# Reshaping a nanobody against a DUF192 protein

The target was a DUF192 domain-containing protein from Actinomycetota. Its binding site combined an arginine-rich helical stretch with neighboring loops that offered hydrophobic side chains and exposed backbone.

Target sequence: MGSRVDGRGVLAGVADGVPVEVAASYRARTRGLLGRDGIAGALLLTPASGVHTFGMRFAIDVAYLDREFRVLAVRTMRPGRLGRPRVRARHVLEAEAGAMARWGLRPGVRVEVRAEGS

Starting binder, a nanobody of 118 residues: EVQLVESGGGVVQPGGSLRLSCAASGFTISDSIMAWYRQAAGIERELIASITAFGVTSYVDSVKGRFTISRDNSENTMYLQMNSLRAEDTGLYYCARIDLFENPRTYWGQGTLVTVSS

The predicted pose of the binder on its target:
Amino acid sequence: MGSRVDGRGVLAGVADGVPVEVAASYRARTRGLLGRDGIAGALLLTPASGVHTFGMRFAIDVAYLDREFRVLAVRTMRPGRLGRPRVRARHVLEAEAGAMARWGLRPGVRVEVRAEGS
Amino acid sequence: EVQLVESGGGVVQPGGSLRLSCAASGFTISDSIMAWYRQAAGIERELIASITAFGVTSYVDSVKGRFTISRDNSENTMYLQMNSLRAEDTGLYYCARIDLFENPRTYWGQGTLVTVSS
Repeated sequence: MGSRVDGRGVLAGVADGVPVEVAASYRARTRGLLGRDGIAGALLLTPASGVHTFGMRFAIDVAYLDREFRVLAVRTMRPGRLGRPRVRARHVLEAEAGAMARWGLRPGVRVEVRAEGS
Repeated sequence: EVQLVESGGGVVQPGGSLRLSCAASGFTISDSIMAWYRQAAGIERELIASITAFGVTSYVDSVKGRFTISRDNSENTMYLQMNSLRAEDTGLYYCARIDLFENPRTYWGQGTLVTVSS
């Protein structure tokens, strides 16, 4: 199986200007936010239909996104949990707990991710 | 194909110990998110312990300090050491491989029964 290339980006539209780390490789998607005490922006797991918080030190907000980056569901997840895969989800966005409410992310909202040049 | 075969269940008195095994074939457990679930009568299967590809373990509160998940990569086998067993630990124990990303699904074993009775 080929690996995918990790990267960086920025959210646009809703949550405009928020920096995004892109986890596309299997190791990066599995690692998630392990070893951190928080995150200032967002982490995008792509492709992904589910998420885990195993070994994490803090709670997060998760948004399940469809292929068009529309929010299917938003959940707050405590550490040590499994976010069950959703049939239509193709991406998962992670942020600090409470952040997605502040950004106005809710089902139906479209998230735009713009890649940054390296 | 992917196969998971649990063993080691049995009848044990409260306070006793059991070690469950999950022999895996068709994939490499050290490249996977692996978990133990349990199912008591009339209740949904619950995730109780997990181990990631990075070897990071996670437990639900009800088993922390009593159960230890581990793996032997050379034998492609996962274990659950269960100590200080209680009546509420009675149930069917399942080994699982959890895929969250491109092809999300959970692969299950057939289960091994643990009965804790006085």

The structures here were computed rather than measured, so every effect on binding is a prediction. Residues are numbered sequentially along each chain, not by an antibody scheme. At each step, a script made one or more replacements in the parent, the best design so far.

Of the nanobody's three binding loops, CDR3 started against the target's loops around S49 and P85 and reached the helix at R29. CDR2 met both the helix and target F54, with CDR1 alongside. Both chains had an F54.

## CDR2 and its neighboring loops

Step 1 combined I33->L + V56->A + E102->D + P104->M. In the parent, I33 touched target F54, V56 touched target L34, E102 formed salt bridges with target R4 and R29, and P104 rested on target S49 and P85. The interface was predicted to become weaker, and the parent stayed.

M104 spread across more of the target's loops, but D102 lost the salt bridges, and binder I98 and L100 let go of target L82. Those losses may have outweighed the gains, though no single replacement can be blamed.

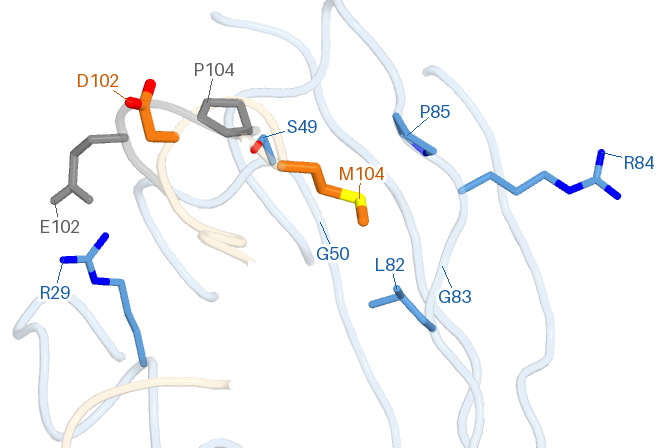
P104->M and E102->D near target R29, S49 and P85, with old side chains in gray, new ones in orange and target residues in blue. These views use one predicted model apiece and draw its polar contacts as dashes; a bond that most other predictions lack is treated as absent in the text.

Step 2, V56->I, added a carbon to the CDR2 side chain resting on target L34. This was modeled as an affinity-reducing change and was dropped. No reliable bound structure emerged, so crowding beside L34 is only a possible explanation.

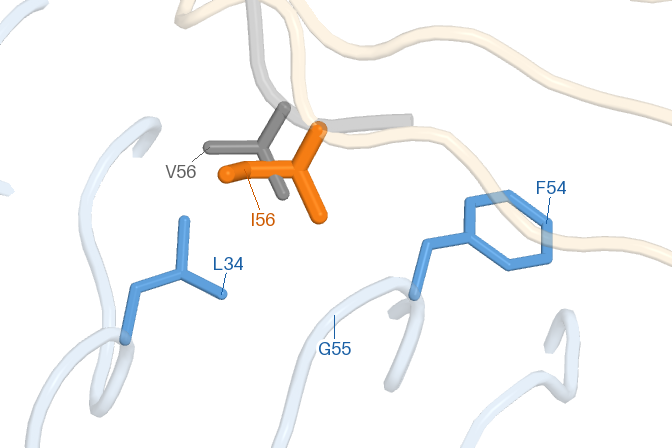
V56->I beside target L34, F54 and G55.

Step 3, F54->Y, added a hydroxyl to the CDR2 ring lying against target R27, T30 and R31. The model suggested that it hindered recognition. The tyrosine hydrogen-bonded to the backbone of target R27 and touched T30, R31 and L34, so the contacts did not explain the setback.

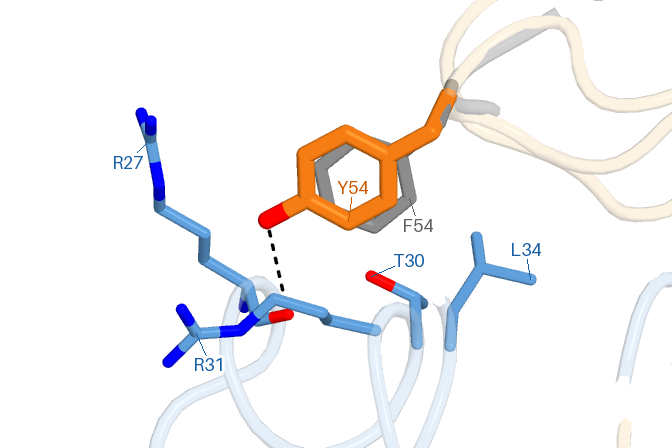
Binder F54->Y among target R27, T30, R31 and L34.

Step 4, S32->Y, put a large aromatic residue in CDR1, where serine had only grazed target Y26. The predicted interface became stronger, and this design became the parent. The tyrosine also made little contact with Y26. It may have helped support its own loop, but the contacts offered no clear reason.

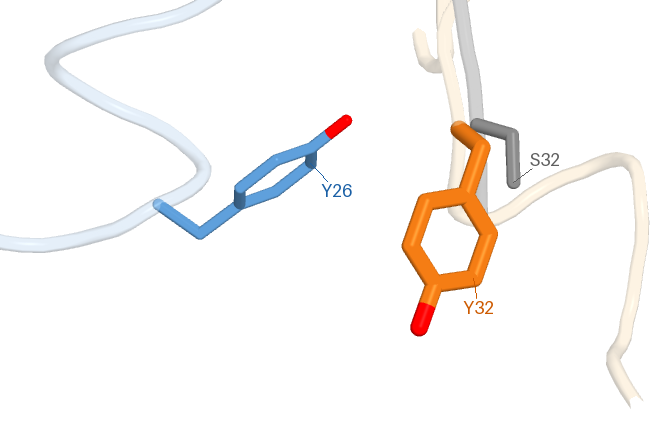
S32->Y next to target Y26.

Step 5, S58->Y, made the same exchange in CDR2, where serine sat against target F54. The computed affinity fell sharply, and the model could not settle on a binding position. The ring may have been hard to accommodate among this parent's side chains.

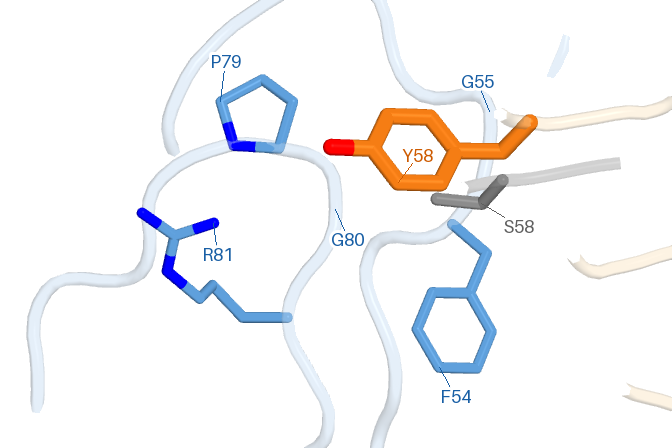
S58->Y near target F54, G55 and G80.

## CDR3 and CDR2 along the helix and loops

Step 6, F101->Q, changed the CDR3 ring nestled among target Y26, R29, T30 and A48. The model suggested that this severely hindered recognition, and it gave no dependable complex. A flexible, polar amide probably could not replace the broad nonpolar face of phenylalanine.

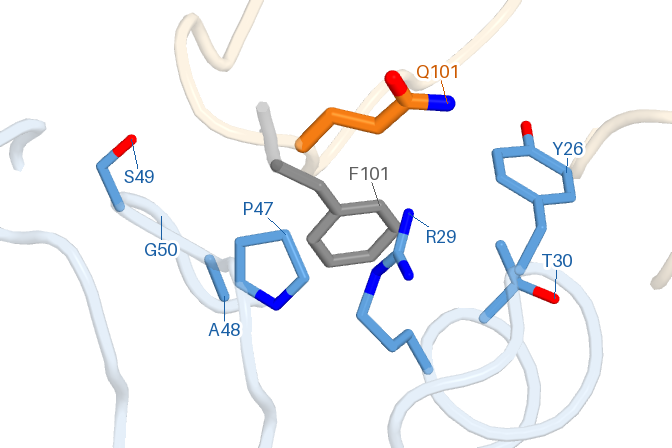
F101->Q among target Y26, R29, T30 and A48.

Step 7, F101->T, tried a short, branched residue in that same niche beside the helix. The interface was predicted to become much weaker, again without a trustworthy structure. Together with the glutamine result, this suggested that the niche favored a large hydrophobic group.

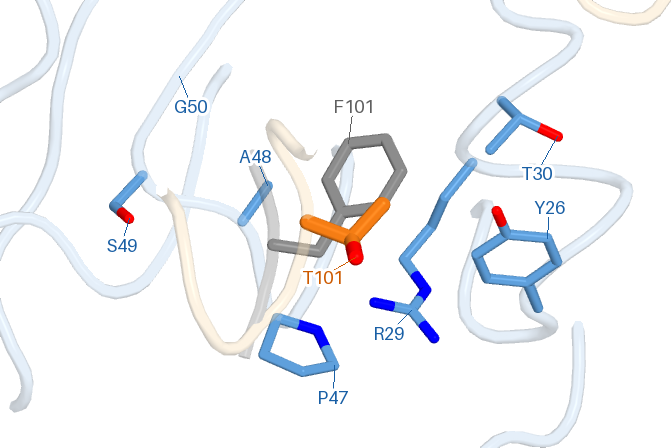
F101->T with target Y26, R29, T30 and A48.

Step 8, P104->L, replaced the CDR3 proline touching target S49 and P85. It was a strongly affinity-reducing change in the model, which left the binder's placement uncertain. Proline restricts the backbone, and leucine may have given up that restraint without adding enough useful contact in return.

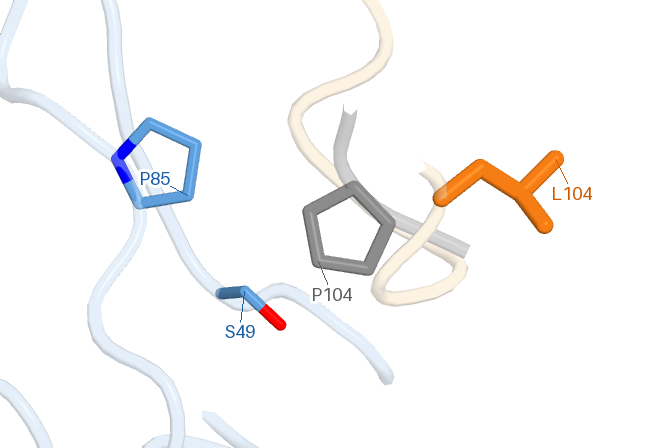
P104->L beside target S49 and P85.

Step 9, S58->W, put the largest side chain in place of the serine beside target F54. Predicted recognition suffered badly. Tryptophan still touched F54 and also reached target G80, hydrogen-bonding to its backbone. Those added contacts did not account for the loss, though fitting the ring into these surroundings may have carried a cost.

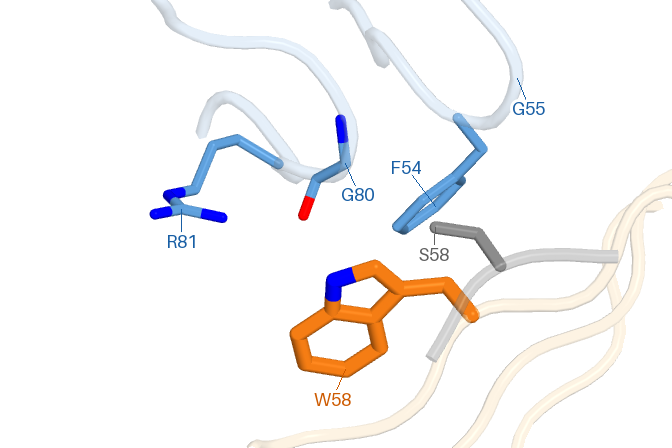
S58->W near target F54, G80 and R81.

Step 10 combined V56->I + L100->I + F101->G + P104->D. Binder L100 had paired its backbone with target S49 and G50 while nestling against V51, H52, L82 and P85. The other positions touched target L34, the helix and the S49/P85 patch, respectively.

The modeled interface became far weaker, with no well-defined complex. Removing the F101 ring was a plausible contributor given steps 6 and 7, but V56->I had also been unfavorable alone, and the effects could not be separated.

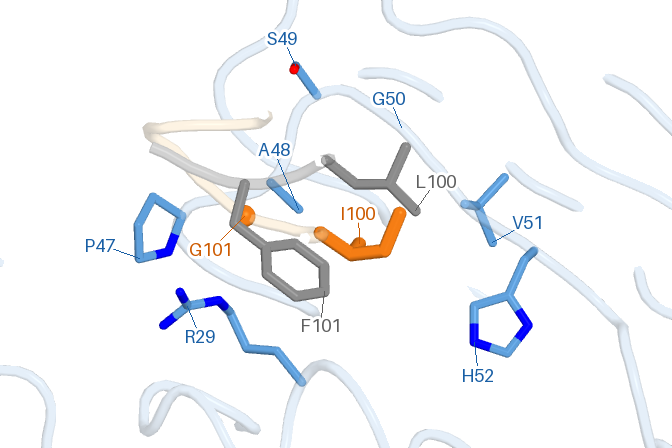
L100->I and F101->G near target R29, S49, G50 and H52.

Step 11, F54->R, placed a positive charge where the binder's ring met target R27, T30 and R31. This was predicted to reduce affinity greatly. There was no reliable structure to inspect, but repulsion from the helix's arginines was a reasonable suspect.

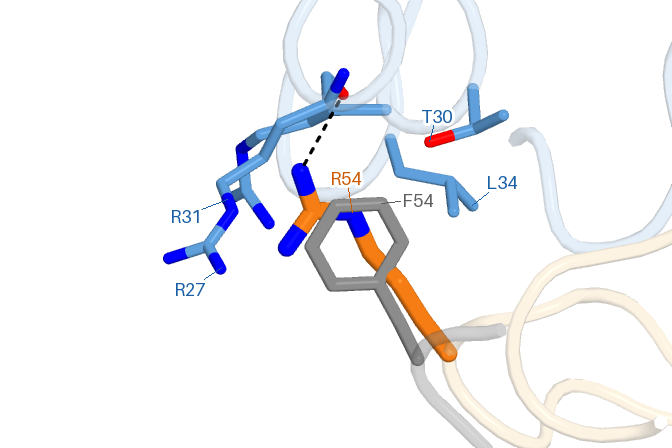
Binder F54->R beside target R27, T30 and R31.

Step 12, L100->F, enlarged the CDR3 leucine enclosed by target G50, V51, H52, L82 and P85. The model suggested much poorer recognition and found no convincing way to seat the binder. Both residues are hydrophobic, so the likely problem was shape: a rigid ring may not fit where leucine does.

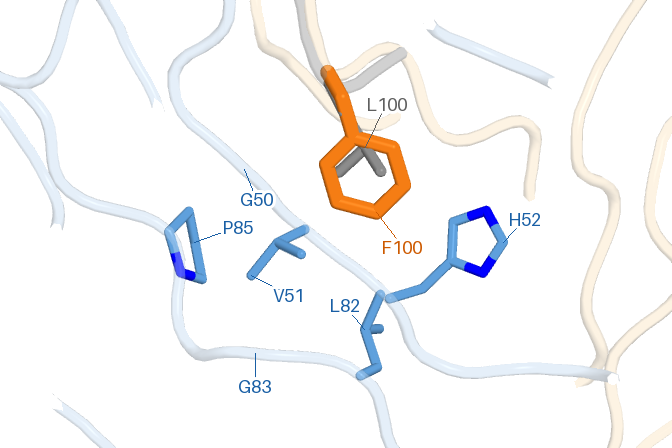
L100->F among target V51, H52, L82 and P85.

Step 13 combined I33->L + S58->L + D99->N + F101->W. Binder I33 and S58 had flanked target F54, D99 had just brushed target P85, and F101 had lain against the helix. The interface was expected to become much weaker, and its geometry was unresolved. Tryptophan might have overfilled its niche, or losing the charge of D99 might have disturbed CDR3, but neither was tested alone.

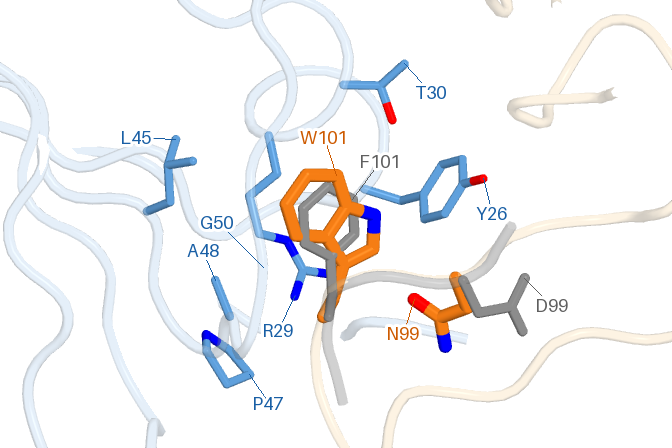
F101->W and D99->N with target Y26, R29, T30 and P47.

## Around target F54 and the flanking contacts

Step 14, T52->A, trimmed a CDR2 threonine that touched target F54, in a parent still carrying only S32->Y. The change reduced predicted affinity. Alanine lost that contact and only skimmed target H52, while binder V56 picked up target G55. Less complete coverage of the target's ring probably explained the decline.

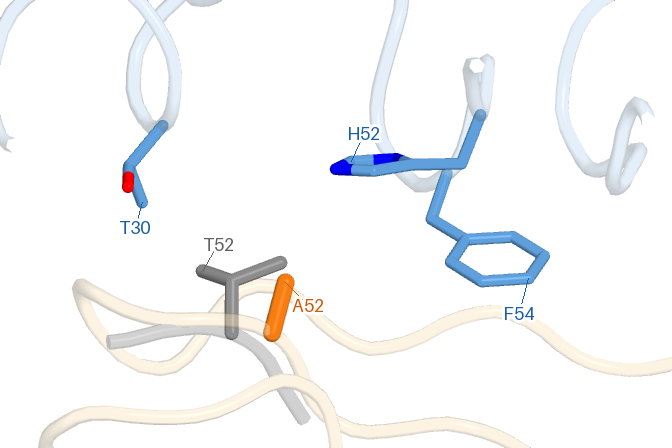
T52->A near target T30, H52 and F54.

Step 15, V56->A, shortened the CDR2 residue touching target L34. The model suggested that this enhanced recognition, and it joined S32->Y in the parent.

Alanine kept the L34 contact, and binder S58 gained a hydrogen bond to the backbone of target G55. A smaller residue may have let CDR2 settle closer, consistent with the poorer result for isoleucine. This replacement had also been in step 1, a reminder that a losing combination can contain a useful change.

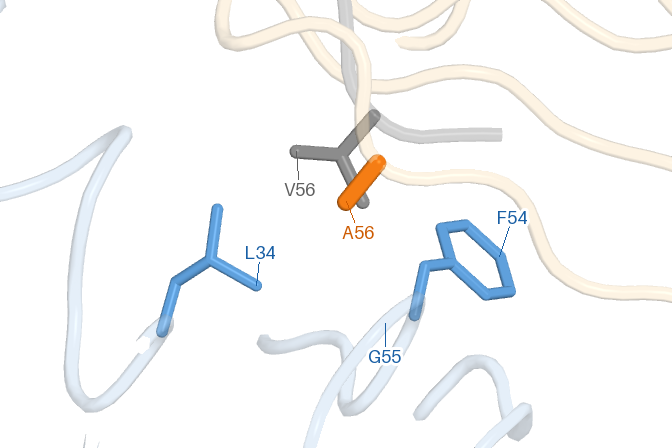
V56->A beside target L34, F54 and G55.

Step 16 retried S58->Y on the new parent, where serine both touched target F54 and bonded to G55. The predicted interface became far weaker. Tyrosine lay against target F54 and G80, but the G55 hydrogen bond was gone. In this setting, the added contact apparently did not repay the cost of the larger residue.

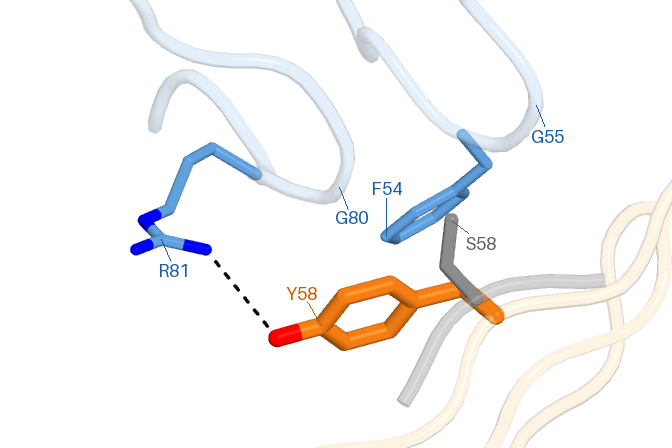
S58->Y with target F54, G55, G80 and R81.

Step 17, E102->D, shortened the acidic CDR3 residue that formed salt bridges with target R4 and R29 and leaned on R4 and P47. It was roughly affinity-neutral in the model, so the parent stayed. Aspartate lost the packing but kept the salt bridges, suggesting that charge mattered more than length here.

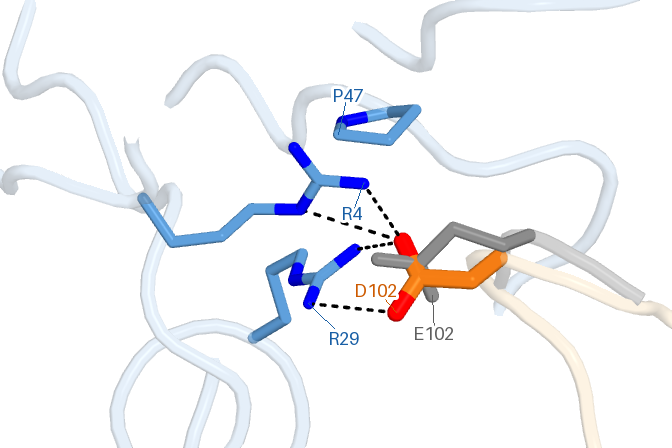
E102->D near target R4, R29 and P47.

Step 18, S50->K, introduced a long, charged side chain where a CDR2 serine met target F54. The model suggested a severe loss of recognition and yielded no credible bound arrangement. Lysine probably lacked room, and burying its charge beside the ring could have been costly.

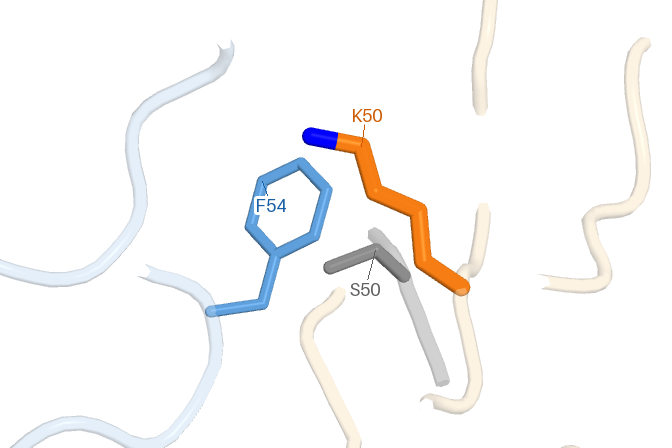
S50->K next to target F54.

Step 19 combined I33->L + T52->I + S58->Y + P104->Y. In the parent, I33 touched target H52 and F54, T52 and S58 touched target F54, and S58 also bonded to target G55. P104 rested on target S49 and P85. The interface was predicted to become stronger, and all four replacements were kept.

L33 preserved its predecessor's contacts, I52 spanned target L34 and F54, and Y58 met target F54 and G80. Y104 lay across target S49, G50, R84 and P85 and hydrogen-bonded to the backbone of G83. Binder F101 and E102 also gained backbone hydrogen bonds to target S49. In exchange, binder F54, A56 and L100 lost touch with target R27, L34 and P85, respectively.

Fuller hydrophobic packing and a better-anchored CDR3 may have produced the gain, but no single replacement can take the credit. S58->Y had twice been strongly unfavorable alone, so its companions either changed its fit or outweighed its cost.

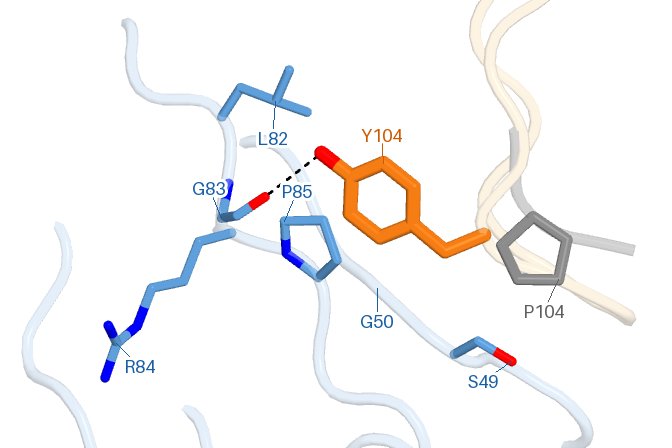
P104->Y among target S49, G50, G83, R84 and P85.

## The interface as a whole

The design from step 19 was the best overall, with predicted binding far better than the start. It carried S32->Y + I33->L + T52->I + V56->A + S58->Y + P104->Y, and its interface was modeled with confidence.

Final sequence: EVQLVESGGGVVQPGGSLRLSCAASGFTISDYLMAWYRQAAGIERELIASIIAFGATYYVDSVKGRFTISRDNSENTMYLQMNSLRAEDTGLYYCARIDLFENYRTYWGQGTLVTVSS

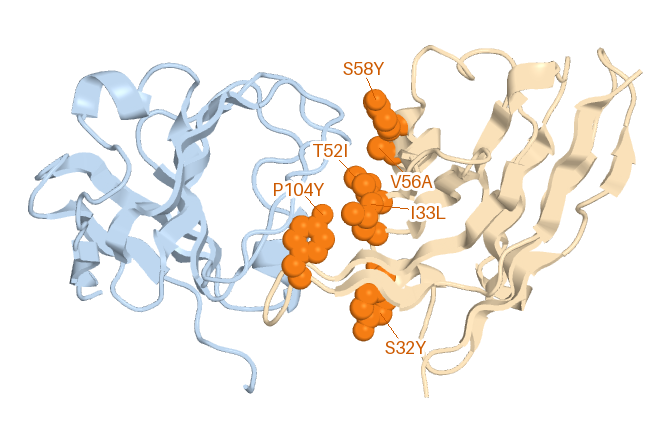
The final complex, with the target in pale blue, the binder in pale orange and side chains that differ from the start as orange spheres.

For this target, the predictions favor a CDR3 that pairs its backbone with target S49 and G50, with leucine at binder position 100 between the loops and phenylalanine at 101 against the helix. Position 102 suits an acidic residue that can reach target R29, whether glutamate or aspartate.

In CDR2, they favor phenylalanine at binder position 54, a small alanine at 56, and close packing around target F54 from binder L33, L47, S50 and I52. Tyrosine at binder position 32 helped for unclear reasons, while tyrosines at 58 and 104 are supported only in combination with L33 and I52.

On the binder, the predictions argue against positive charge at 50 or 54, tyrosine at 54, phenylalanine at 100, smaller polar residues at 101, alanine at 52, isoleucine at 56, leucine at 104, and a bulky ring introduced at 58 on its own.